Scientist: The starting design is a nanobody against a head-tail adaptor from Rhodobacterales.

The target sequence is: MQSGKLQHRIDLQRQTETLGPGRVPVQTWATYASGRADLRQAGVSEFLTTYGEGVTNNAVFLLRWLPGVSVADRVLHGGKVWNIVAIAEIGRRKGLELRVVAA

The starting binder is: EVQLVESGGGLVQPGGSLRLSCAASGRPISTISMAWYRQAPGKGRELVAGIYYSGIINYADSVKGRFTISRDNAKNTLYLQMNSLRPEDTAVYYCAALAPPFSDDDDGFHPVKTYWGQGTLVTVSS

Structure prediction before any mutation:
Amino acid sequence: MQSGKLQHRIDLQRQTETLGPGRVPVQTWATYASGRADLRQAGVSEFLTTYGEGVTNNAVFLLRWLPGVSVADRVLHGGKVWNIVAIAEIGRRKGLELRVVAA
Amino acid sequence: EVQLVESGGGLVQPGGSLRLSCAASGRPISTISMAWYRQAPGKGRELVAGIYYSGIINYADSVKGRFTISRDNAKNTLYLQMNSLRPEDTAVYYCAALAPPFSDDDDGFHPVKTYWGQGTLVTVSS
């Protein structure tokens, strides 16, 4: 984690169940945590954007540790929704690395 | 710690418009996520529109193009402009604030707590 300030505002969202029409359960996305993160440009994402249509926009977010984040959650940042493809703990409960792709 | 008071509900004919207001106190709404939910009789509470800490605005598919969420940070007030209203928009509309316990200057990443208003009734009927 950089010694400077975390600059990017993000929300973490998780699906919750509510009753829809006819009492059928439906899933809705709800923010359960928010804060600031560092955004790393993966070198791969720059090259993938250069090389073609359908190339997924990838990013790595670094944030302070938070328990219970899963790959079923999603990230809101930069006007887009990002799906989480990998989670790694940094240190012992110091931080999280979220590898994400544009939805 | 966050208090929310909705207003602007009422009876309106199909095709009409209403603007809902949600006056917030306790926290600047520029520093937290805000949303409108609604609950029709016999149904669950559903998201209508959100304006999030990350800067994203999103809408339920059923209201896209008809409803606009906005906020006035100076008045600490959230709005929902509802145009082209339909009978199926009839519901109690709730303002929600999703606020972490810490200020914007904190580098931590925090769970949010959800605060609810008491709701304002919108009835769309001939």

How does it sit on the target?

Colleague: It has no reliably predicted placement. Every structure and binding effect here is computed, not measured. Numbering runs sequentially along each chain, without an antibody scheme. Each step mutates the template, meaning the best binder so far.

Scientist: Is complex formation favoured or disfavoured by p.Gly108Trp, in CDR3?

Colleague: Disfavoured, in the prediction. A flexible glycine gives way to a bulky ring, but neither version can be placed with confidence, so contacts offer no explanation. The start remains the template.

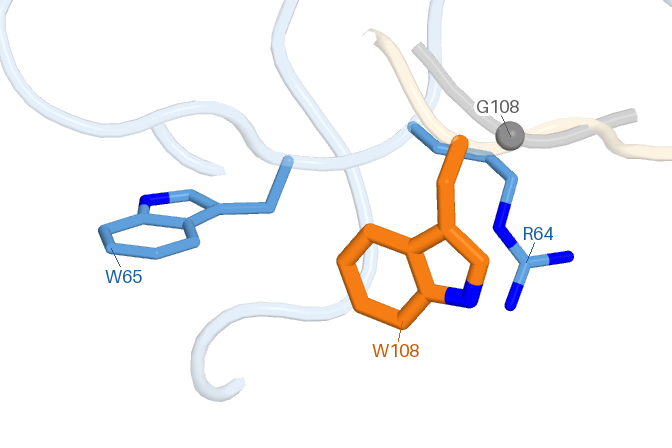
Binder mutation p.Gly108Trp, with the old residue in gray, the new side chain in orange, and target Arg64 and Trp65 in blue. Throughout, dashed lines are the polar contacts of just the one model drawn; the description keeps to bonds found in a majority of the models.

Scientist: Does p.Ser54Asn, in CDR2, improve binding?

Colleague: No, it makes predicted binding worse, so serine stays. A longer amide replaces the small hydroxyl, but with the pose still uncertain I can't say what it meets.

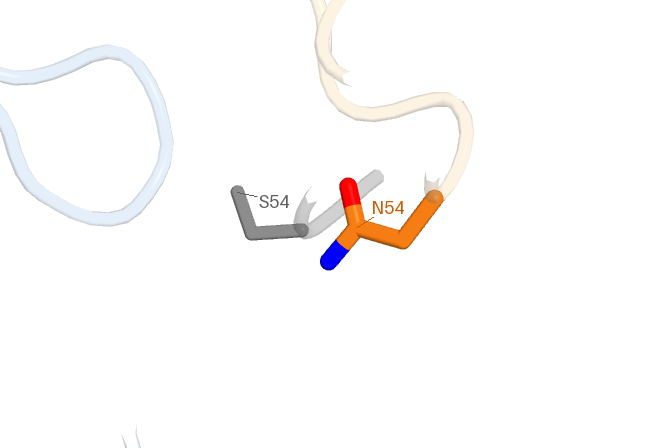
Mutation p.Ser54Asn, with the old binder laid onto the new pose and no target residue close enough to draw.

Scientist: With p.Ile56Tyr, also in CDR2, is binding tightened or loosened?

Colleague: Greatly tightened, by the look of the prediction. The binder now takes a definite pose, with its Tyr56 lying against target Leu76, Gly79, Lys80 and Val81. A broad ring plausibly suits these aliphatic side chains and the backbone of the turn between them. This becomes the template.

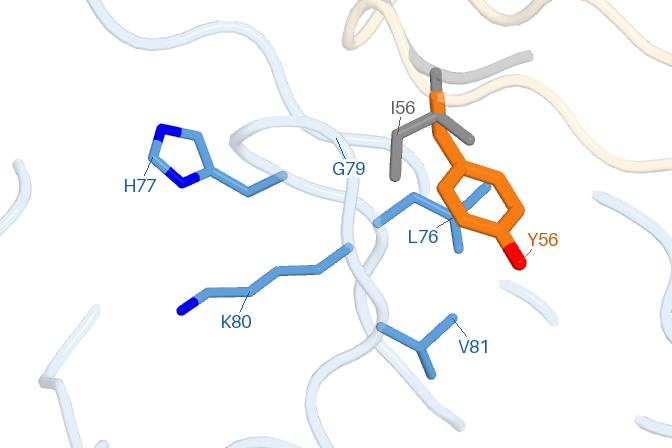
Mutation p.Ile56Tyr beside target Leu76, His77, Gly79, Lys80 and Val81.

Scientist: Does p.Tyr53Trp, in the same loop, favour or disfavour the complex?

Colleague: It's predicted to disfavour it. Binder Tyr53 rests against target Arg9, Ser34 and Gly35. Tryptophan keeps those and reaches Arg36, but binder Pro111 loses touch with target Leu66. The larger ring may shift how CDR3 sits, so an added contact need not be a gain. Tyrosine stays.

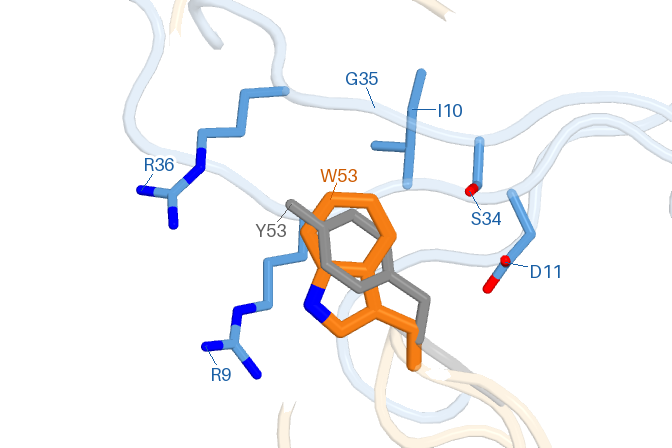
Mutation p.Tyr53Trp with target Arg9 to Asp11 and Ser34 to Arg36.

Scientist: Does p.Tyr56Leu improve binding?

Colleague: No, modelled binding is far worse. Leucine still meets target Leu76, Gly79 and Lys80 but misses Val81, and the backbone of binder Ser30 loses its hydrogen bond to target Arg9. Since isoleucine also does poorly, hydrophobicity alone seems insufficient without tyrosine's reach and flat face. The template keeps Tyr56.

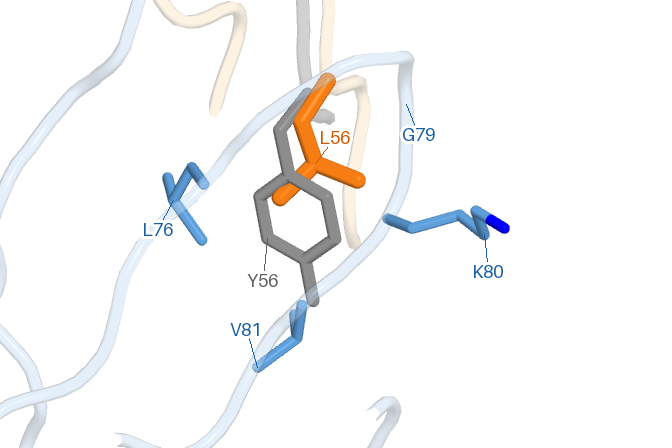
Mutation p.Tyr56Leu against target Leu76, Gly79, Lys80 and Val81.

Scientist: Does p.Leu98His, at the base of CDR3, tighten or loosen binding?

Colleague: It loosens it sharply, as computed. Binder Leu98 touches target Thr31, whereas histidine makes no consistent contact with the target. That seems a small loss for so large an effect, so leucine may also support the binder's own loop. It is retained.

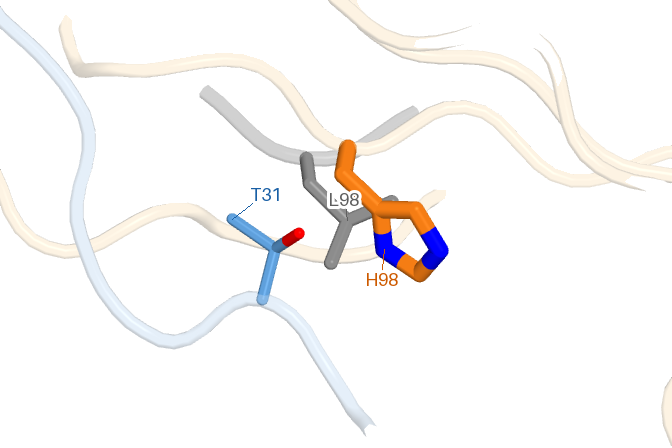
Mutation p.Leu98His near target Thr31.

Scientist: Is the complex favoured or disfavoured by p.Phe109Trp, further along CDR3?

Colleague: Strongly disfavoured in the model, so it is dropped. Binder Phe109 occupies a largely hydrophobic pocket formed by target Ile10, Leu12, Ala33, Ser34, Gly35, Leu63 and Leu66. Tryptophan keeps these neighbours and adds packing and a hydrogen bond at target Arg64, the bond going to its backbone. Yet binder Pro111 parts from target Leu66, and I infer that the double ring is too bulky.

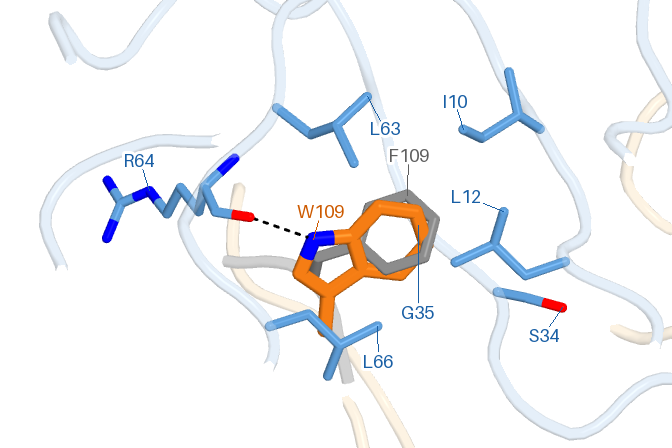
Mutation p.Phe109Trp among target Ile10, Leu12, Ser34, Gly35, Leu63, Arg64 and Leu66.

Scientist: Does p.Phe109Gln improve binding?

Colleague: No, expected binding is much worse, and the binder no longer has a dependable pose. Putting a polar amide among the target's leucines and isoleucine probably costs hydration without replacing the ring's packing. The template is unchanged.

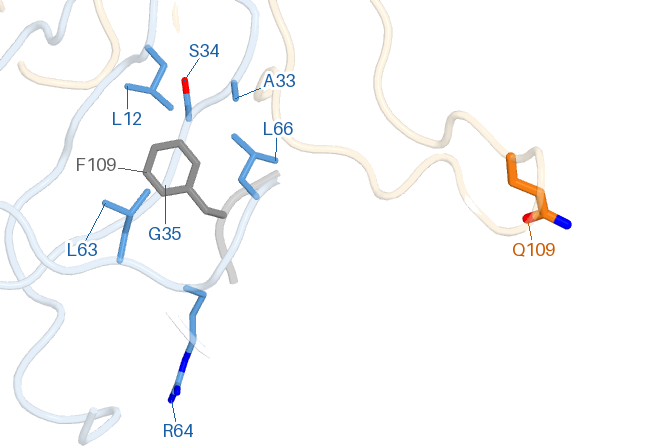
The p.Phe109Gln variant laid onto the earlier pose, with target Leu12, Ala33 to Gly35, Leu63, Arg64 and Leu66.

Scientist: With p.Tyr53Leu, is binding tighter or looser?

Colleague: Seemingly neither, going by the prediction. Leucine keeps target Arg9, gives up Ser34 and Gly35, and meets Asp11, also bonding to it through its own backbone. Binder Tyr52 gains contact with that aspartate too. Binder Ser54 trades its packing with target Ile10 and backbone bond to Asp11 for contact with His77 and a backbone bond to Gly79, while binder Ser30 loses its bond to target Arg9. Gains and losses appear to cancel, and Tyr53 stays in the template.

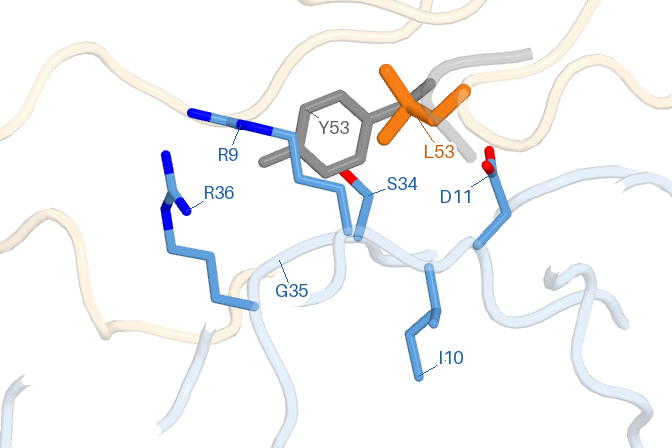
Mutation p.Tyr53Leu with target Arg9 to Asp11 and Ser34 to Arg36.

Scientist: Is complex formation favoured or disfavoured by p.Pro111Phe, in CDR3?

Colleague: Favoured, according to the model. Proline touches only target Leu66, while phenylalanine also reaches Tyr32 and Pro67. Aromatic rings pack well against both tyrosine and proline, which likely helps cover this patch beside the pocket. The template now carries Tyr56 and Phe111.

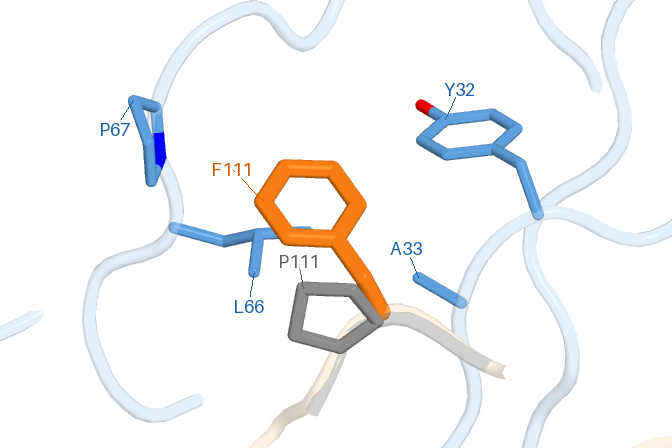
Mutation p.Pro111Phe beside target Tyr32, Ala33, Leu66 and Pro67.

Scientist: Does p.Phe109Tyr improve binding on that template?

Colleague: No, it makes computed binding far worse and is set aside. Tyrosine touches the same pocket residues as phenylalanine, so the contacts don't explain it. Its hydroxyl may crowd the pocket or be buried without a hydrogen-bond partner.

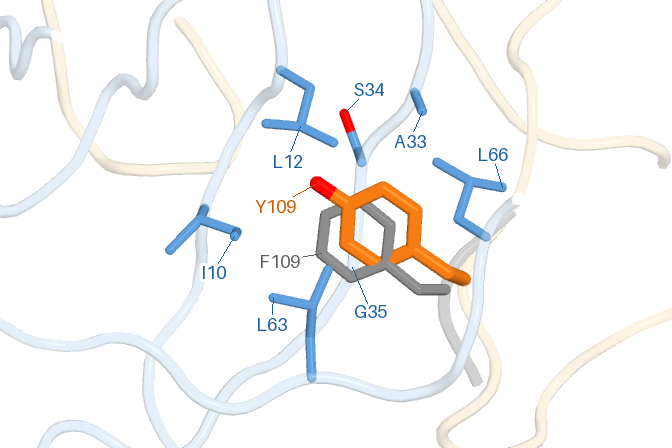
Mutation p.Phe109Tyr among target Ile10, Leu12, Ala33 to Gly35, Leu63 and Leu66.

Scientist: Is binding tightened or loosened by p.Leu98Val?

Colleague: Much loosened, the prediction suggests. In this template leucine only grazes target Thr31, and valine actually packs against it. Elsewhere, binder Ser33 loses its hydrogen bond to target Asp11, and binder Tyr53 leaves target Ser34. Target Arg9 bonds to binder Thr31 and Tyr53 in place of Ser30. Together with the histidine result, this suggests that leucine helps position the binding loops. It stays.

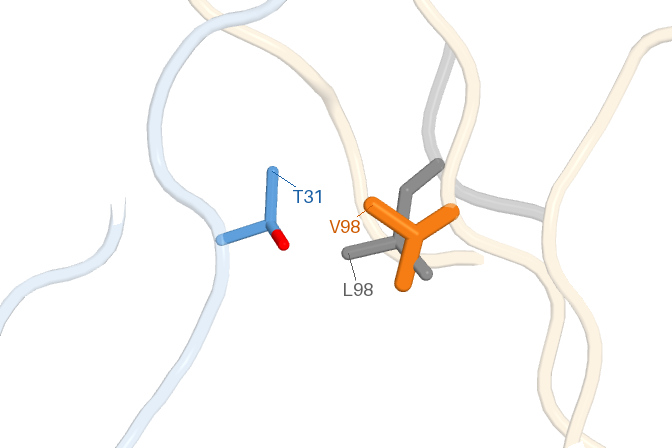
Mutation p.Leu98Val near target Thr31.

Scientist: Does p.Val112Phe, in CDR3, favour or disfavour the complex?

Colleague: It heavily disfavours the modelled complex. Binder Val112 lies along target Thr31, Tyr32 and Ala33, forming a backbone-to-backbone hydrogen bond with Tyr32. With phenylalanine, no trustworthy pose emerges. Valine's compact, branched shape suits strand pairing, which a large ring may disrupt. Valine is kept.

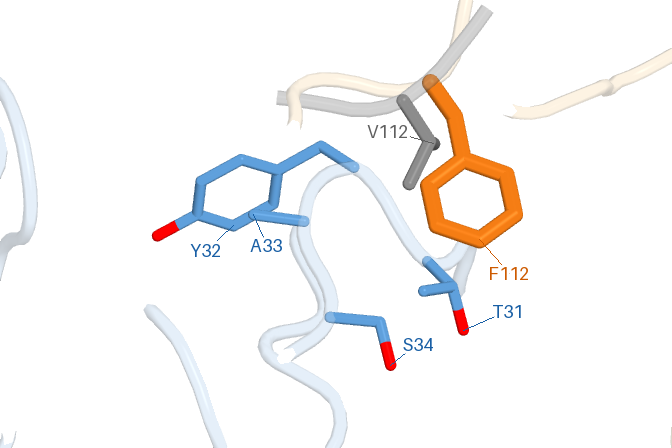
Mutation p.Val112Phe along target Thr31 to Ser34.

Scientist: Does p.Asp107Leu, in the same loop, improve binding?

Colleague: No, it's predicted to be roughly neutral. Binder Asp107 hydrogen-bonds to target Ser3 and touches both Ser3 and Leu6. Leucine loses the bond and rests against target Ser3 and Arg36. This spot by the target's N-terminal loop seems to accept either chemistry, and the template keeps aspartate.

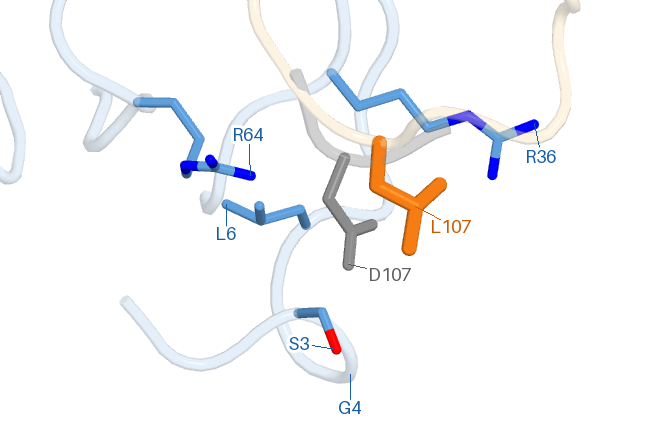
Mutation p.Asp107Leu with target Ser3, Gly4, Leu6, Arg36 and Arg64.

Scientist: With p.Val112Tyr, is binding tightened or loosened?

Colleague: Greatly loosened, by the look of the model. Valine's pairing with the target strand at Tyr32 again gives way to an uncertain placement. Phenylalanine does the same, which points to the ring more than the hydroxyl. The template stands.

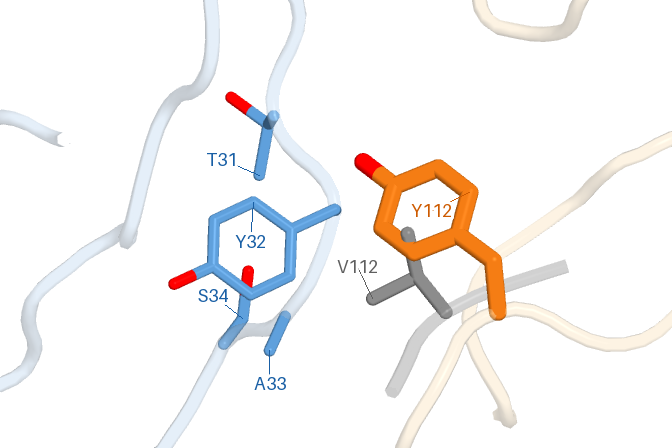
Mutation p.Val112Tyr along target Thr31 to Ser34.

Scientist: Is the complex favoured or disfavoured by p.Ser54Gly?

Colleague: Strongly disfavoured, as predicted. Binder Ser54 nestles against target Ile10 and Leu76, bonds to Asp11 through both backbone and hydroxyl, and bonds to the backbone of Leu76. Glycine has only a backbone bond to target Gly79. Binder Tyr53 also leaves target Ser34 and Gly35, target Arg9 switches from binder Ser30 to Thr31, and binder Lys43 approaches the similarly charged target Arg23. The small hydroxyl probably anchors CDR2, and serine stays.

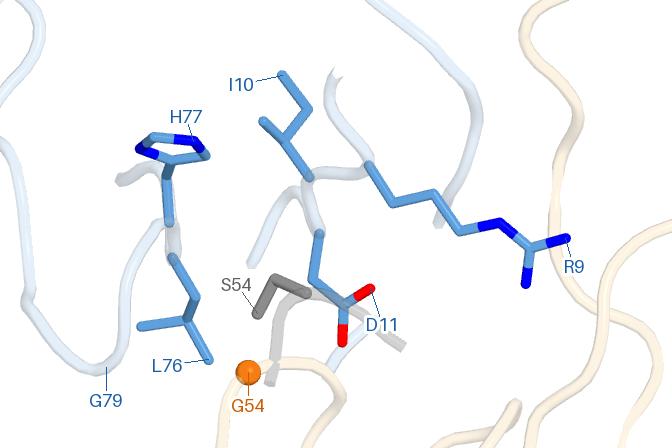
Mutation p.Ser54Gly with target Arg9 to Asp11, Leu76, His77 and Gly79.

Scientist: Does p.Val112Pro improve binding?

Colleague: No, predicted binding is far worse, with no settled pose. Proline lacks a backbone amide hydrogen and fits strands poorly, so it may spoil valine's pairing with target Tyr32 by a different route from the aromatic rings. Valine remains.

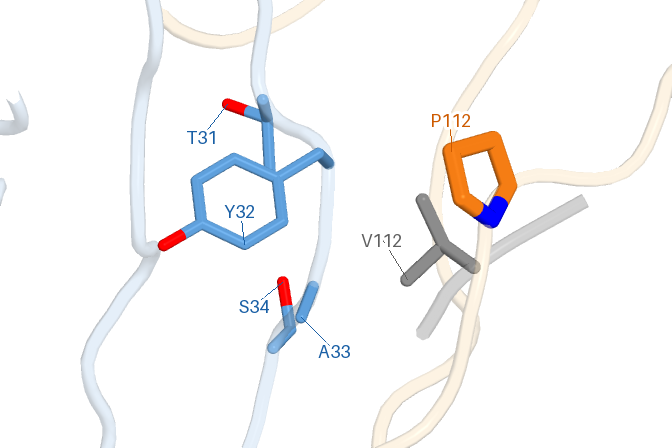
Mutation p.Val112Pro along target Thr31 to Ser34.

Scientist: Does p.Phe109Glu tighten or loosen binding?

Colleague: It loosens computed binding severely and isn't kept. Where phenylalanine fills the pocket, glutamate leaves the binder's placement unresolved. Burying a charge among nonpolar side chains is likely costly, in line with the glutamine result.

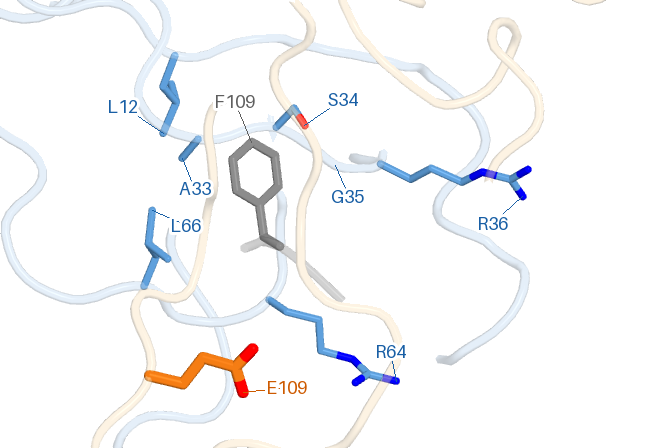
The p.Phe109Glu variant laid onto the earlier pose, with target Leu12, Ala33 to Arg36, Arg64 and Leu66.

Scientist: Is complex formation favoured or disfavoured by p.Phe109Ile?

Colleague: Favoured, in the prediction. Isoleucine reaches the same pocket residues as phenylalanine, and binder Gly108 gains a backbone-to-backbone hydrogen bond with target Arg36. A smaller, wholly nonpolar side chain may fill the pocket while letting the loop lie closer to the target strand. It joins the template.

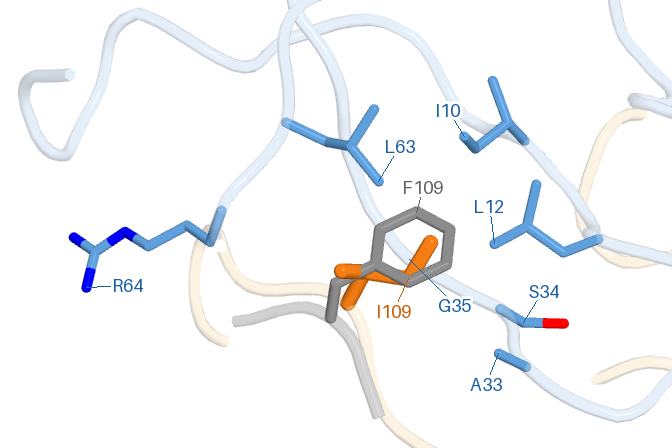
Mutation p.Phe109Ile among target Ile10, Leu12, Ala33 to Gly35, Leu63 and Arg64.

Scientist: Which design is best overall?

Colleague: The one carrying p.Ile56Tyr + p.Phe109Ile + p.Pro111Phe. It is predicted to bind far better than the start, with a confidently modelled interface.

Its sequence is: EVQLVESGGGLVQPGGSLRLSCAASGRPISTISMAWYRQAPGKGRELVAGIYYSGYINYADSVKGRFTISRDNAKNTLYLQMNSLRPEDTAVYYCAALAPPFSDDDDGIHFVKTYWGQGTLVTVSS

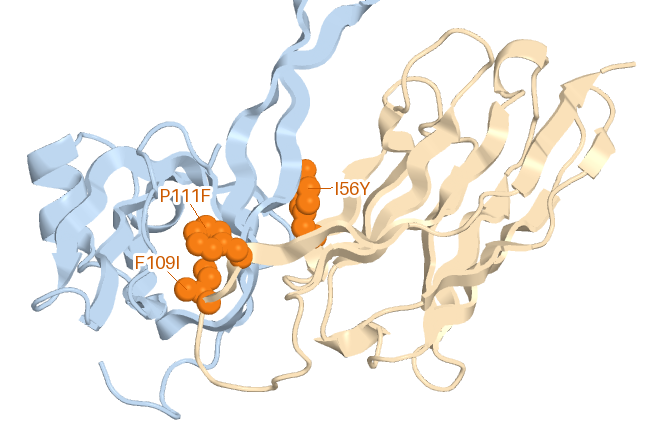
The whole final complex, with the target pale blue, the binder pale orange, and the side chains that differ from the start as orange spheres.

Scientist: So what does this target want from a binder?

Colleague: The predictions favour a CDR3 that pairs with a target strand, with backbone bonds from binder Gly108, His110 and Val112 to target Arg36, Ser34 and Tyr32 respectively. Binder position 109 needs a moderately sized nonpolar side chain for the pocket, with isoleucine ahead of phenylalanine. Phenylalanine at 111 covers the neighbouring patch, and compact valine suits 112.

In CDR2, they favour tyrosine at 56 over the target's Leu76 to Val81 patch, and serine at 54 bonding to target Asp11. Binder Ser30 and Ser33 in CDR1 add bonds to target Arg9 and Asp11, and binder Leu98 is worth keeping despite little direct contact. Positions 53 and 107 tolerate leucine without benefit.

On the binder, the predictions argue against tryptophan, tyrosine, glutamine or glutamate at 109, aromatic rings or proline at 112, aliphatic replacements at 56, glycine at 54 and tryptophan at 53. Extra contacts seem to help only when the rest of the interface stays in place.